An antibody Fv against a Rhodoblastus PAS domain-containing protein

A surface that mixes exposed hydrocarbon with charged side chains and open strand backbone poses a problem of balance. A binder gains by covering the nonpolar parts, but every polar group it takes away from water needs a new partner. The site considered here, on a PAS domain-containing protein from Rhodoblastus, is of this kind, and is assembled from helices, strands and both ends of the chain. All the structures and binding effects described are predicted by computation, and none has been measured.

Target sequence: MWQQGTIEVFRYWNRLRGARRAPDRSDIDPAAFSHLLSDAMILEADEAETYPLRVSCLRLNILFNHEQRARSFIDLFAREDRQEIRAVLRAAVREFHPVVAGVAAAPEGSETSPFELLLLPLFNGRDANPRILGALAPIAARQWFGETGASCLRLSSVRFLDA

Starting Fv: VH: QVQLVQSGAEVKKPGSSVKVSCKASGYGFAEYGWHWVRQAPGQGLEWIGWILPILEIIEYNEKFKGKATITADESTNTAYMELSSLRSEDTAVYYCAREEILAYRFYWGQGTLVTVSS VL: DIQMTQSPSTLSASVGDRVTITCRSSQSLRNVLGINYLEWYQQKPGKAPKLLIYKADELESGVPARFSGSGSGTEFTLTISSLQPDDFATYYCFQLLKFPYTFGQGTKVEVK

The predicted pose of the binder on its target:
């Protein structure tokens, strides 16, 4: 299940936070983000709980064949999964839970492509909405990555990584 | 399929320590959760803690903090649990179990009896 | 910590009986996806626990169909529809929603 892209993002986040429950968004080095975290994304935990993508990544944009910046992360999921993914994001942010989830990209038809989704809480200053550091990595699905755009994501499993 | 083989039974004196091993056969090691569970004679099962080597996560049941130390060696595909300052009430069978993250399944080793007696 | 309470602690039964064991958790074991993080194990003396049921109601591969699990949230049931000689053992429920993971105290099913 564990993919190198999500492993690297988790290890970076975990080292940055040290003994705290989460790092601050400002702790993230822009150079590391552009070089080491190239497939990472940043979500805002806005008051309306739409979780817009403040930073999208190349992998996500290729997966949907469109730039995803500013779009609601919730809206990338199938309608029947949106309440559930919203609850996962809420828990990650409000209770400072690192989360790993199984996700499937659903191109046309019944065939799906499995992905590993990582969601890591970030503080974001005293008076700003919290952030989530995310990463989406394909699970041995070599032929699906970068080929056909997905219509939606399906949420298949969730594991809270409470240490 | 996967088989977990734990080290053999140990007889120890109070105040000493013991290190139990759990070796996995098959493919992959660091990507799994490695849990430790004990069962004192005639008693139920108690979760001690776990390690997820690939993410460098270790967590203990508070009851066993300071008593148990969980480690893993990726070069030998072996999980370890060390018990320190052994007392007679540490006499138990100690199990390792492998968790496939997101699959909700545990695969158990055969258990290691640790006996602490004077 | 999530407390797990089984009932009964000991059960005397004959081959052919329908056996029902209940497990109650102090907190809901259902996650945001509606999955119950509850498992049932069988253990015989000198042996490691053997998984019977996962996700509260899913039968593990190779486990006889006479075993079934039901329930959700805080109340769960293991049922053996027609007890066989091989089924005299101790049964444990196990929650894996939240650390520390916890087991019920066990239910010993013994010959009447």
């Amino acid at each position: 299940m564990w993919q190198q892209g999500t492993i690297e993002v988790f290890r970076y986040w975990n080292r940055l936070r040290g003994a705290r429950r989460a790092p601050d968004r400002s702790d993230i080095d822009p150079a590391a983000f552009s070089h080491l975290l190239s497939d990472a994304m940043i979500l805002e935990a806005d008051e309306a709980e739409t979780y817009p993508l403040r930073v999208s990544c190349l992998r996500l944009n290729i997966l949907f064949n469109h730039e995803q910046r500013a779009r609601s992360f919730i809206d990338l999921f199938a309608r029947e999964d949106r309440q559930e993914i919203r609850a996962v994001l809420r828990a990650a942010v409000r209770e400072f839970h690192p989360v790993v989830a199984g996700v499937a990209a659903a191109p046309e038809g019944s065939e799906t492509s499995p992905f590993e989704l990582l969601l890591l809480p970030l503080f974001n200053g005293r008076d700003a909405n919290p952030r989530i550091l995310g990463a989406l990595a394909p699970i041995a699905a070599r032929q699906w990555f970068g080929e056909t755009g997905a219509s939606c994501l399906r949420l298949s499993s969730v594991r809270f990584l409470d240490a | 399929q996967v088989q977990l083989v734990q080290s053999g039974a140990e007889v120890k004196k109070p105040g000493s320590s013991v290190k139990v091993s759990c070796k996995a056969s098959g493919y992959g090691f660091a990507e799994y959760g490695w849990h430790w569970v004990r069962q004192a004679p005639g008693q139920g099962l108690e979760w001690i803690g776990w390690i997820l080597p690939i993410l460098e996560i270790i967590e203990y049941n508070e009851k066993f903090k300071g008593k148990a130390t969980i480690t893993a060696d990726e070069s030998t595909n072996t999980a370890y649990m060390e018990l320190s300052s052994l007392r007679s009430e540490d006499t138990a069978v100690y199990y390792c179990a492998r968790e496939e993250i997101l699959a909700y399944r545990f695969y158990w080793g055969q258990g290691t009896l640790v006996t602490v007696s004077s | 910590d999530i407390q797990m309470t089984q009932s009964p602690s000991t059960l005397s039964a004959s081959v052919g009986d329908r056996v029902t064991i209940t497990c109650r958790s102090s907190q809901s074991l259902r996650n945001v996806l509606g999955i119950n993080y509850l498992e049932w194990y069988q253990q015989k003396p000198g042996k490691a626990p053997k998984l019977l049921i996962y996700k509260a109601d899913e039968l593990e591969s190779g486990v006889p169909a006479r075993f079934s699990g039901s329930g959700s949230g805080t109340e769960f049931t293991l049922t053996i529809s027609s007890l066989q000689p091989d089924d005299f053992a101790t049964y444990y429920c196990f929650q894996l929603l939240k650390f520390p993971y916890t087991f019920g105290q066990g239910t010993k099913v013994e010959v009447k």

Binder residues are marked HC or LC for the heavy or light chain, and unmarked residues belong to the target. Numbering runs sequentially along each chain, without an antibody scheme. Each round is compared with the baseline, the best design up to that point.

At the start, CDR-H2 lies against the target's N-terminal W2, I7 and F10. CDR-H3 reaches from M1 and W2 to the strand bearing S157, V158 and R159, while CDR-L1 spans that strand and the helix carrying E84 and A87.

Round 1 makes the mutations HC I101H/LC F99L, and the modelled interaction gets much weaker. In the baseline, HC I101 in CDR-H3 rests against W2 and R159, and LC F99 in CDR-L3 touches D162. The variant has no reliable placement on the target, so its contacts cannot show which change is responsible. Neither is kept.

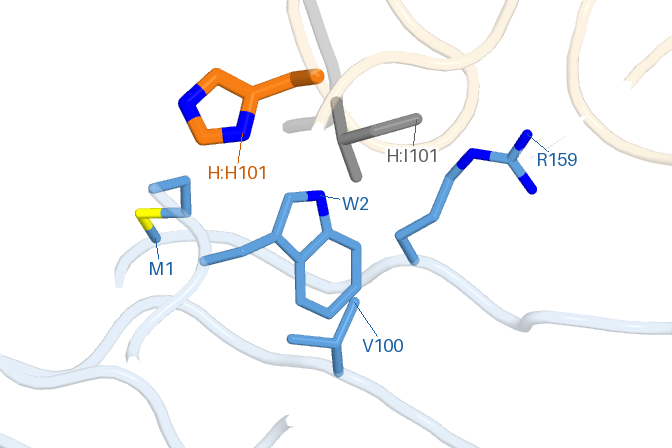
HC I101H, laid onto the earlier design's pose near M1, W2, V100 and R159, with the old side chain gray, the new one orange and target residues blue. Dashes in these pictures mark polar contacts in a single prediction; some don't hold up in repeat predictions, and the text doesn't count them.

Round 2 tests HC I101H alone, and again the modelled interaction is much weaker. No dependable pose emerges. In these surroundings, exchanging the aliphatic group beside W2 and R159 for a flat, polar ring is enough to upset the complex, perhaps because the ring finds no suitable hydrogen-bonding geometry. The baseline stands.

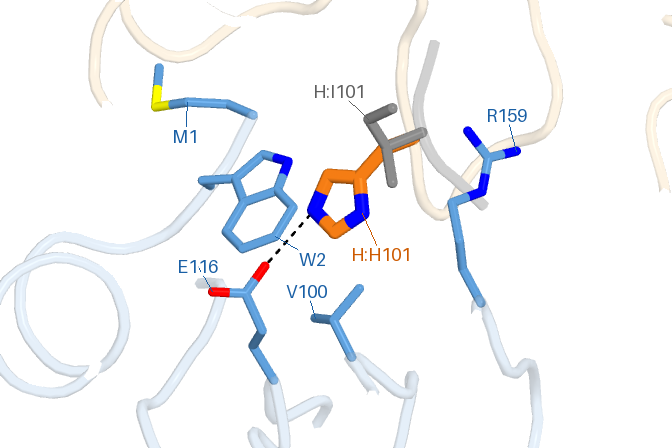
HC I101H beside target M1, W2, V100, E116 and R159.

In round 3, HC E56L/E59D/L102W weakens the modelled interaction severely. The first mutation removes a CDR-H2 carboxylate that pairs with R11 and R15, and the second shortens a residue with no regular contact. The third puts a bulky indole where leucine fits against M1, S157, V158 and R159. Lost charge pairing and crowding are both plausible causes, but the variant's pose is too uncertain to decide, and it is dropped.

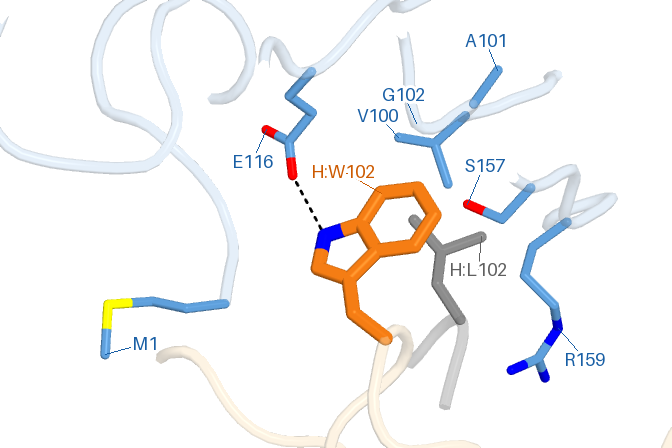
HC L102W among target M1, V100, A101, G102, E116, S157 and R159.

Round 4 combines HC L102I/Y104R with LC F99D and gives a far weaker modelled interaction. HC L102 changes its branching next to the target strand, HC Y104, which only grazes V158, becomes a cation near R159, and LC F99 becomes an anion beside D162. Like charges may repel at either place, although no trustworthy structure supports this. The starting design remains the baseline.

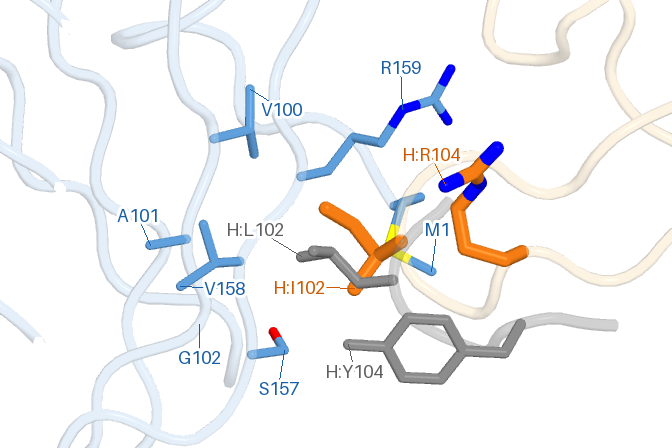
HC L102I/Y104R near target M1, V100, S157, V158 and R159.

With HC L52I/I54V in round 5, the modelled interaction gets weaker. Both original CDR-H2 residues lean on W2, and HC I54 also meets I7 and hydrogen-bonds through its backbone to R11. Afterwards HC I52 has no lasting contact and HC V54 keeps only I7. Elsewhere HC E31 picks up M1 and HC L102 loses R159. Poorer coverage of the W2 indole is a likely cost of the pair, which is not kept.

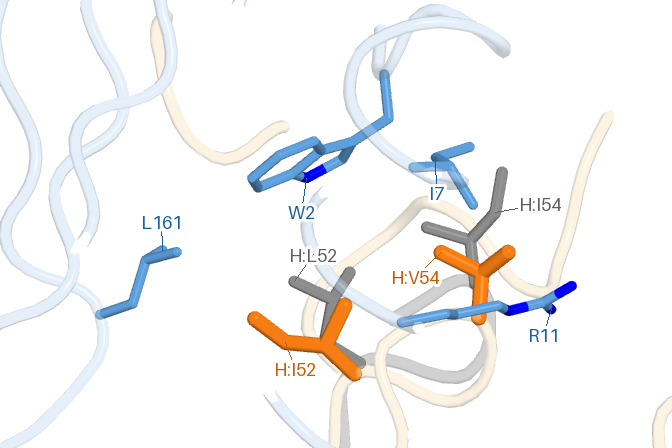
HC L52I/I54V with target W2, I7, R11 and L161.

Round 6 introduces HC E31K/E99D/I101H, and the modelled interaction gets stronger. The Fv settles into a shifted pose. Where HC E31 in CDR-H1 engages only W2, HC K31 lies along M1 and I7, hydrogen-bonds to Q4 and shares a backbone hydrogen bond with W2. The shorter HC D99 preserves the salt bridge to R159. HC H101 nestles against W2, V100 and E116, with hydrogen bonds to W2 and E116 and a backbone bond to R159. HC Y32 gains M1 and HC Y104 gains S157, while HC L102 gives up its packing along S157, V158 and R159.

The histidine that fails alone in round 2 thus has polar partners here, possibly because the accompanying mutations let the loop sit differently. The gain belongs to the three together, and they form the new baseline.

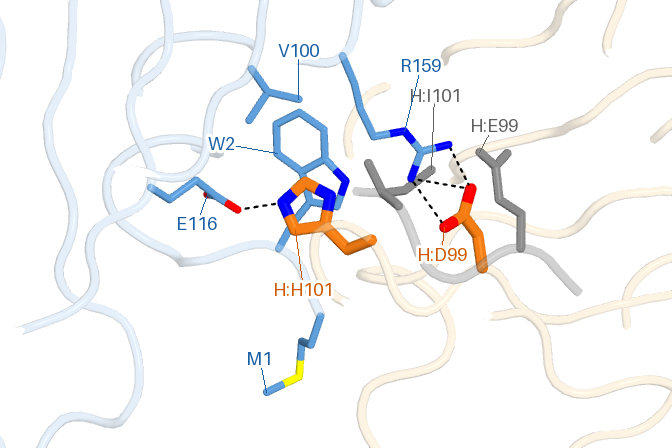
HC E99D/I101H with target M1, W2, V100, E116 and R159.

Round 7, HC Y32R/E59D, yields a weaker modelled interaction. The arginine touches M1 as the tyrosine does, and either acid at HC position 59 only brushes D162. The contacts do not explain the loss, and the baseline is unchanged.

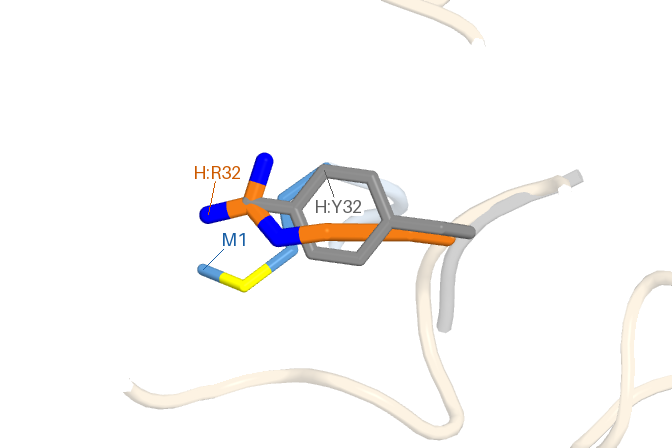
HC Y32R next to target M1.

In round 8, the single mutation LC Y101A strengthens the modelled interaction. This CDR-L3 tyrosine hydrogen-bonds to R159, whereas alanine makes no consistent contact. HC H101 also loses its hydrogen bonds to W2 and R159. In exchange, LC L96 closes against R159, HC L102 against E116 and HC E59 against D162. Removing the ring may give its neighbors room to fit better, and a hydrogen bond that merely replaces one to water can be worth little. The alanine is carried forward.

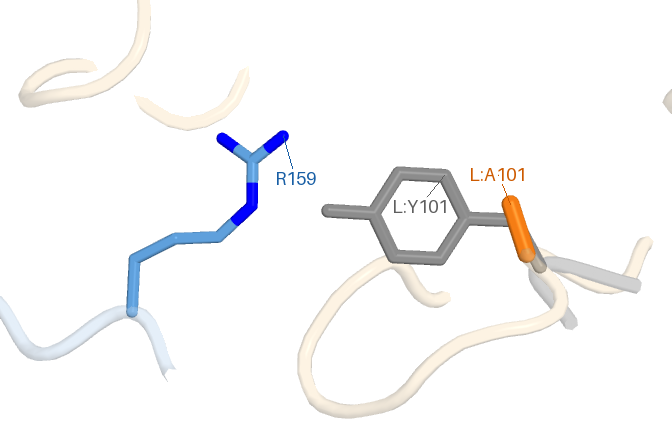
LC Y101A next to target R159.

Round 9 pairs HC I54V with LC F99L, and the result is a stronger modelled interaction. By now HC I54 touches only I7, a contact that valine retains, so there may be less to lose than in round 5. LC L99 lacks the phenylalanine's contact with D162, HC E59 also eases off that residue, and LC K55 gains a hydrogen bond to the S156 backbone. Leaving the D162 carboxylate better hydrated could help, but the mutations are not tested separately. Both join the baseline.

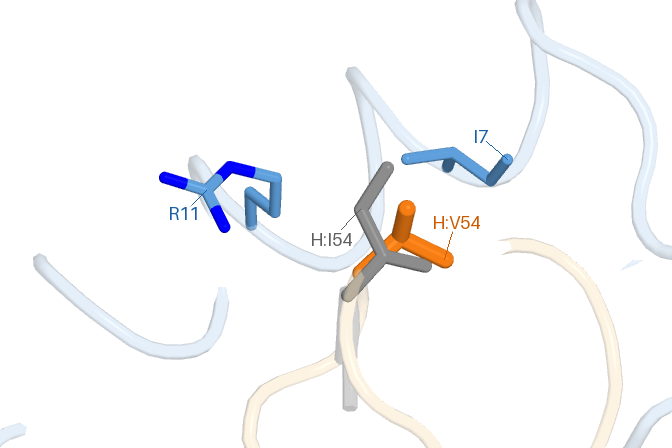
HC I54V with target I7 and R11.

Round 10 makes HC L55R, and the modelled interaction becomes much weaker. The leucine sits in a hydrophobic patch formed by W2, I7 and F10. The variant cannot be placed with confidence, probably because a guanidinium group is costly to strip of water among such neighbors. Leucine stays.

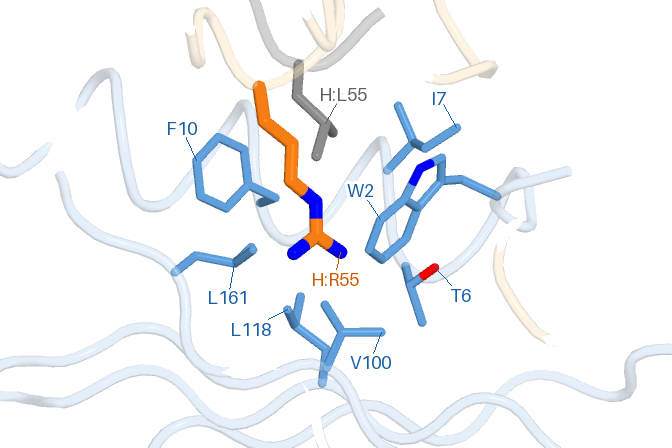
HC L55R among target W2, T6, I7, F10, V100, L118 and L161.

HC D99L, in round 11, greatly weakens the modelled interaction. The salt bridge to R159 disappears, the leucine finds no stable partner, and the pose moves. Since leucine and aspartate are similar in shape, the loss points to the charge, which R159 appears to need when enclosed by the binder. The aspartate is retained.

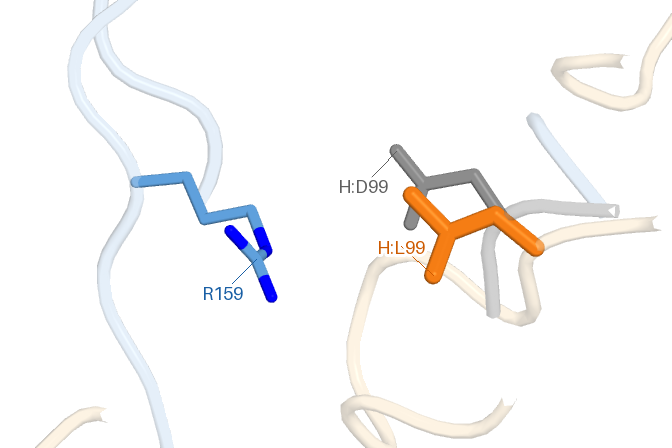
HC D99L next to target R159.

Round 12 tests HC Y104S, and the modelled interaction gets weaker. The tyrosine lies against S157 and hydrogen-bonds to the V158 backbone, while serine only skims R159. The backbone hydrogen bond from HC L102 to S157 goes as well. Serine keeps a hydroxyl but apparently lacks the ring's reach and surface, and it is not adopted.

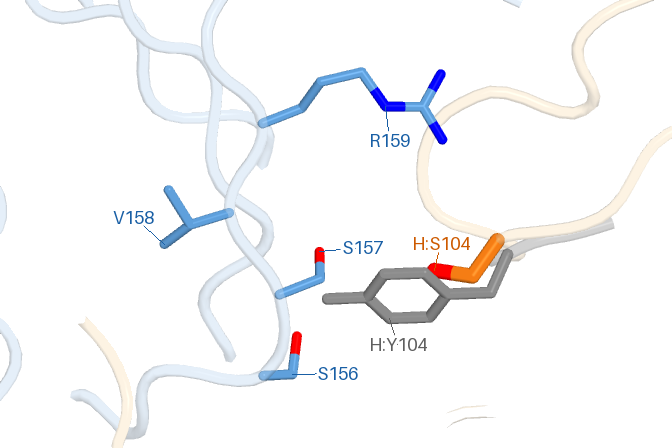
HC Y104S along target S156, S157, V158 and R159.

In round 13, LC L33K/L96K leaves the modelled interaction far weaker. LC L33 in CDR-L1 tucks among E84, A87, V88 and V158, whereas lysine there has only a glancing contact with E84. At LC position 96, packing against R159 gives way to a close approach of positive charges. HC H101 regains its hydrogen bond to W2 but loses M1, and HC L102 and HC Y104 lose their hydrogen bonds to the strand. Lost hydrophobic contact and repulsion may both contribute. The baseline holds.

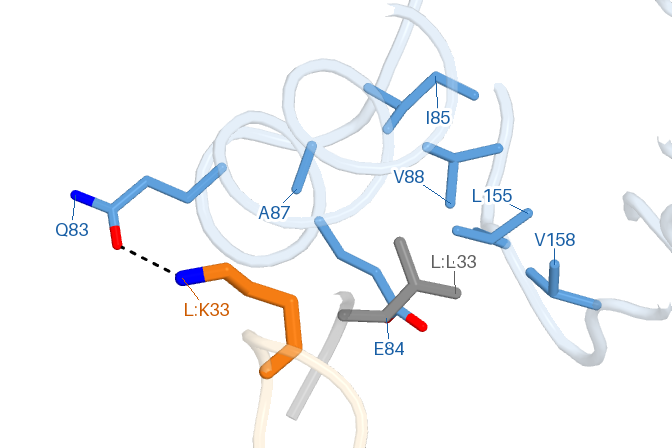
LC L33K among target E84, A87, V88, L155 and V158.

Round 14 makes HC L55N/Y104F, and a much weaker modelled interaction follows. Asparagine brings a polar amide to the patch of W2, I7 and F10, and phenylalanine lacks the hydroxyl that bonds to the V158 backbone. Either could be harmful, in keeping with rounds 10 and 12, but their shares are unknown and no reliable pose is found. Neither is kept.

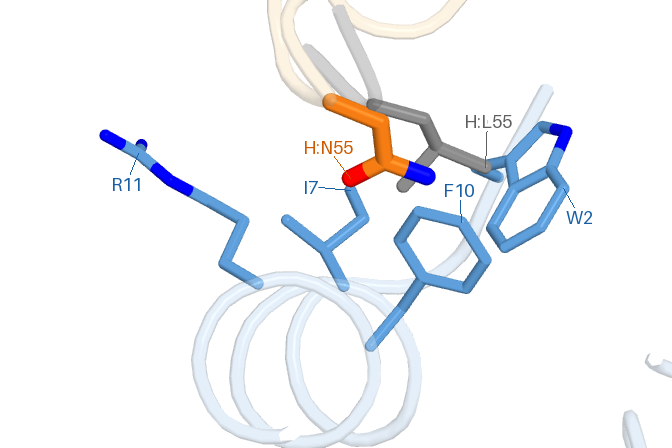
HC L55N with target W2, I7, F10 and R11.

The best design is therefore the one from round 9, carrying HC E31K/I54V/E99D/I101H and LC F99L/Y101A. Its modelled interaction is much stronger than that of the starting Fv, and its interface is predicted with confidence.

Final Fv: VH: QVQLVQSGAEVKKPGSSVKVSCKASGYGFAKYGWHWVRQAPGQGLEWIGWILPVLEIIEYNEKFKGKATITADESTNTAYMELSSLRSEDTAVYYCARDEHLAYRFYWGQGTLVTVSS VL: DIQMTQSPSTLSASVGDRVTITCRSSQSLRNVLGINYLEWYQQKPGKAPKLLIYKADELESGVPARFSGSGSGTEFTLTISSLQPDDFATYYCFQLLKLPATFGQGTKVEVK

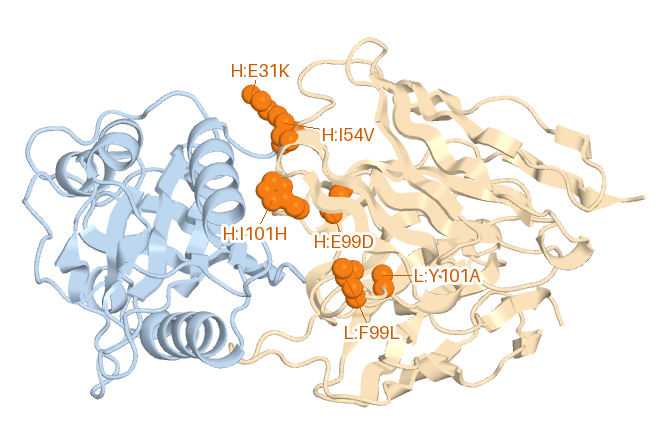
The whole final complex, with the target pale blue, the binder pale orange and the side chains that differ from the start as orange spheres.

The predictions favor a binder that covers the target's N-terminal W2, I7 and F10 with aliphatic side chains, notably leucine at HC 55, flanked by HC L52, HC V54 and HC I57, with HC E56 pairing with R11 at the rim. At the C-terminal strand they favor a carboxylate at HC 99 facing R159, and a tyrosine at HC 104 that reaches the V158 backbone. Leucines at LC 33 and LC 96 suit their sites, although they are tested only together. Histidine at HC 101 links W2 and V100 to E116, and is favored here only in the company of HC K31 and HC D99.

The models also prefer alanine to tyrosine at LC 101, even at the price of a hydrogen bond, and need no close packing against D162. They argue against putting charged or polar groups into the hydrophobic patches, bringing a cation close to R159, or depriving that arginine of its acidic partner.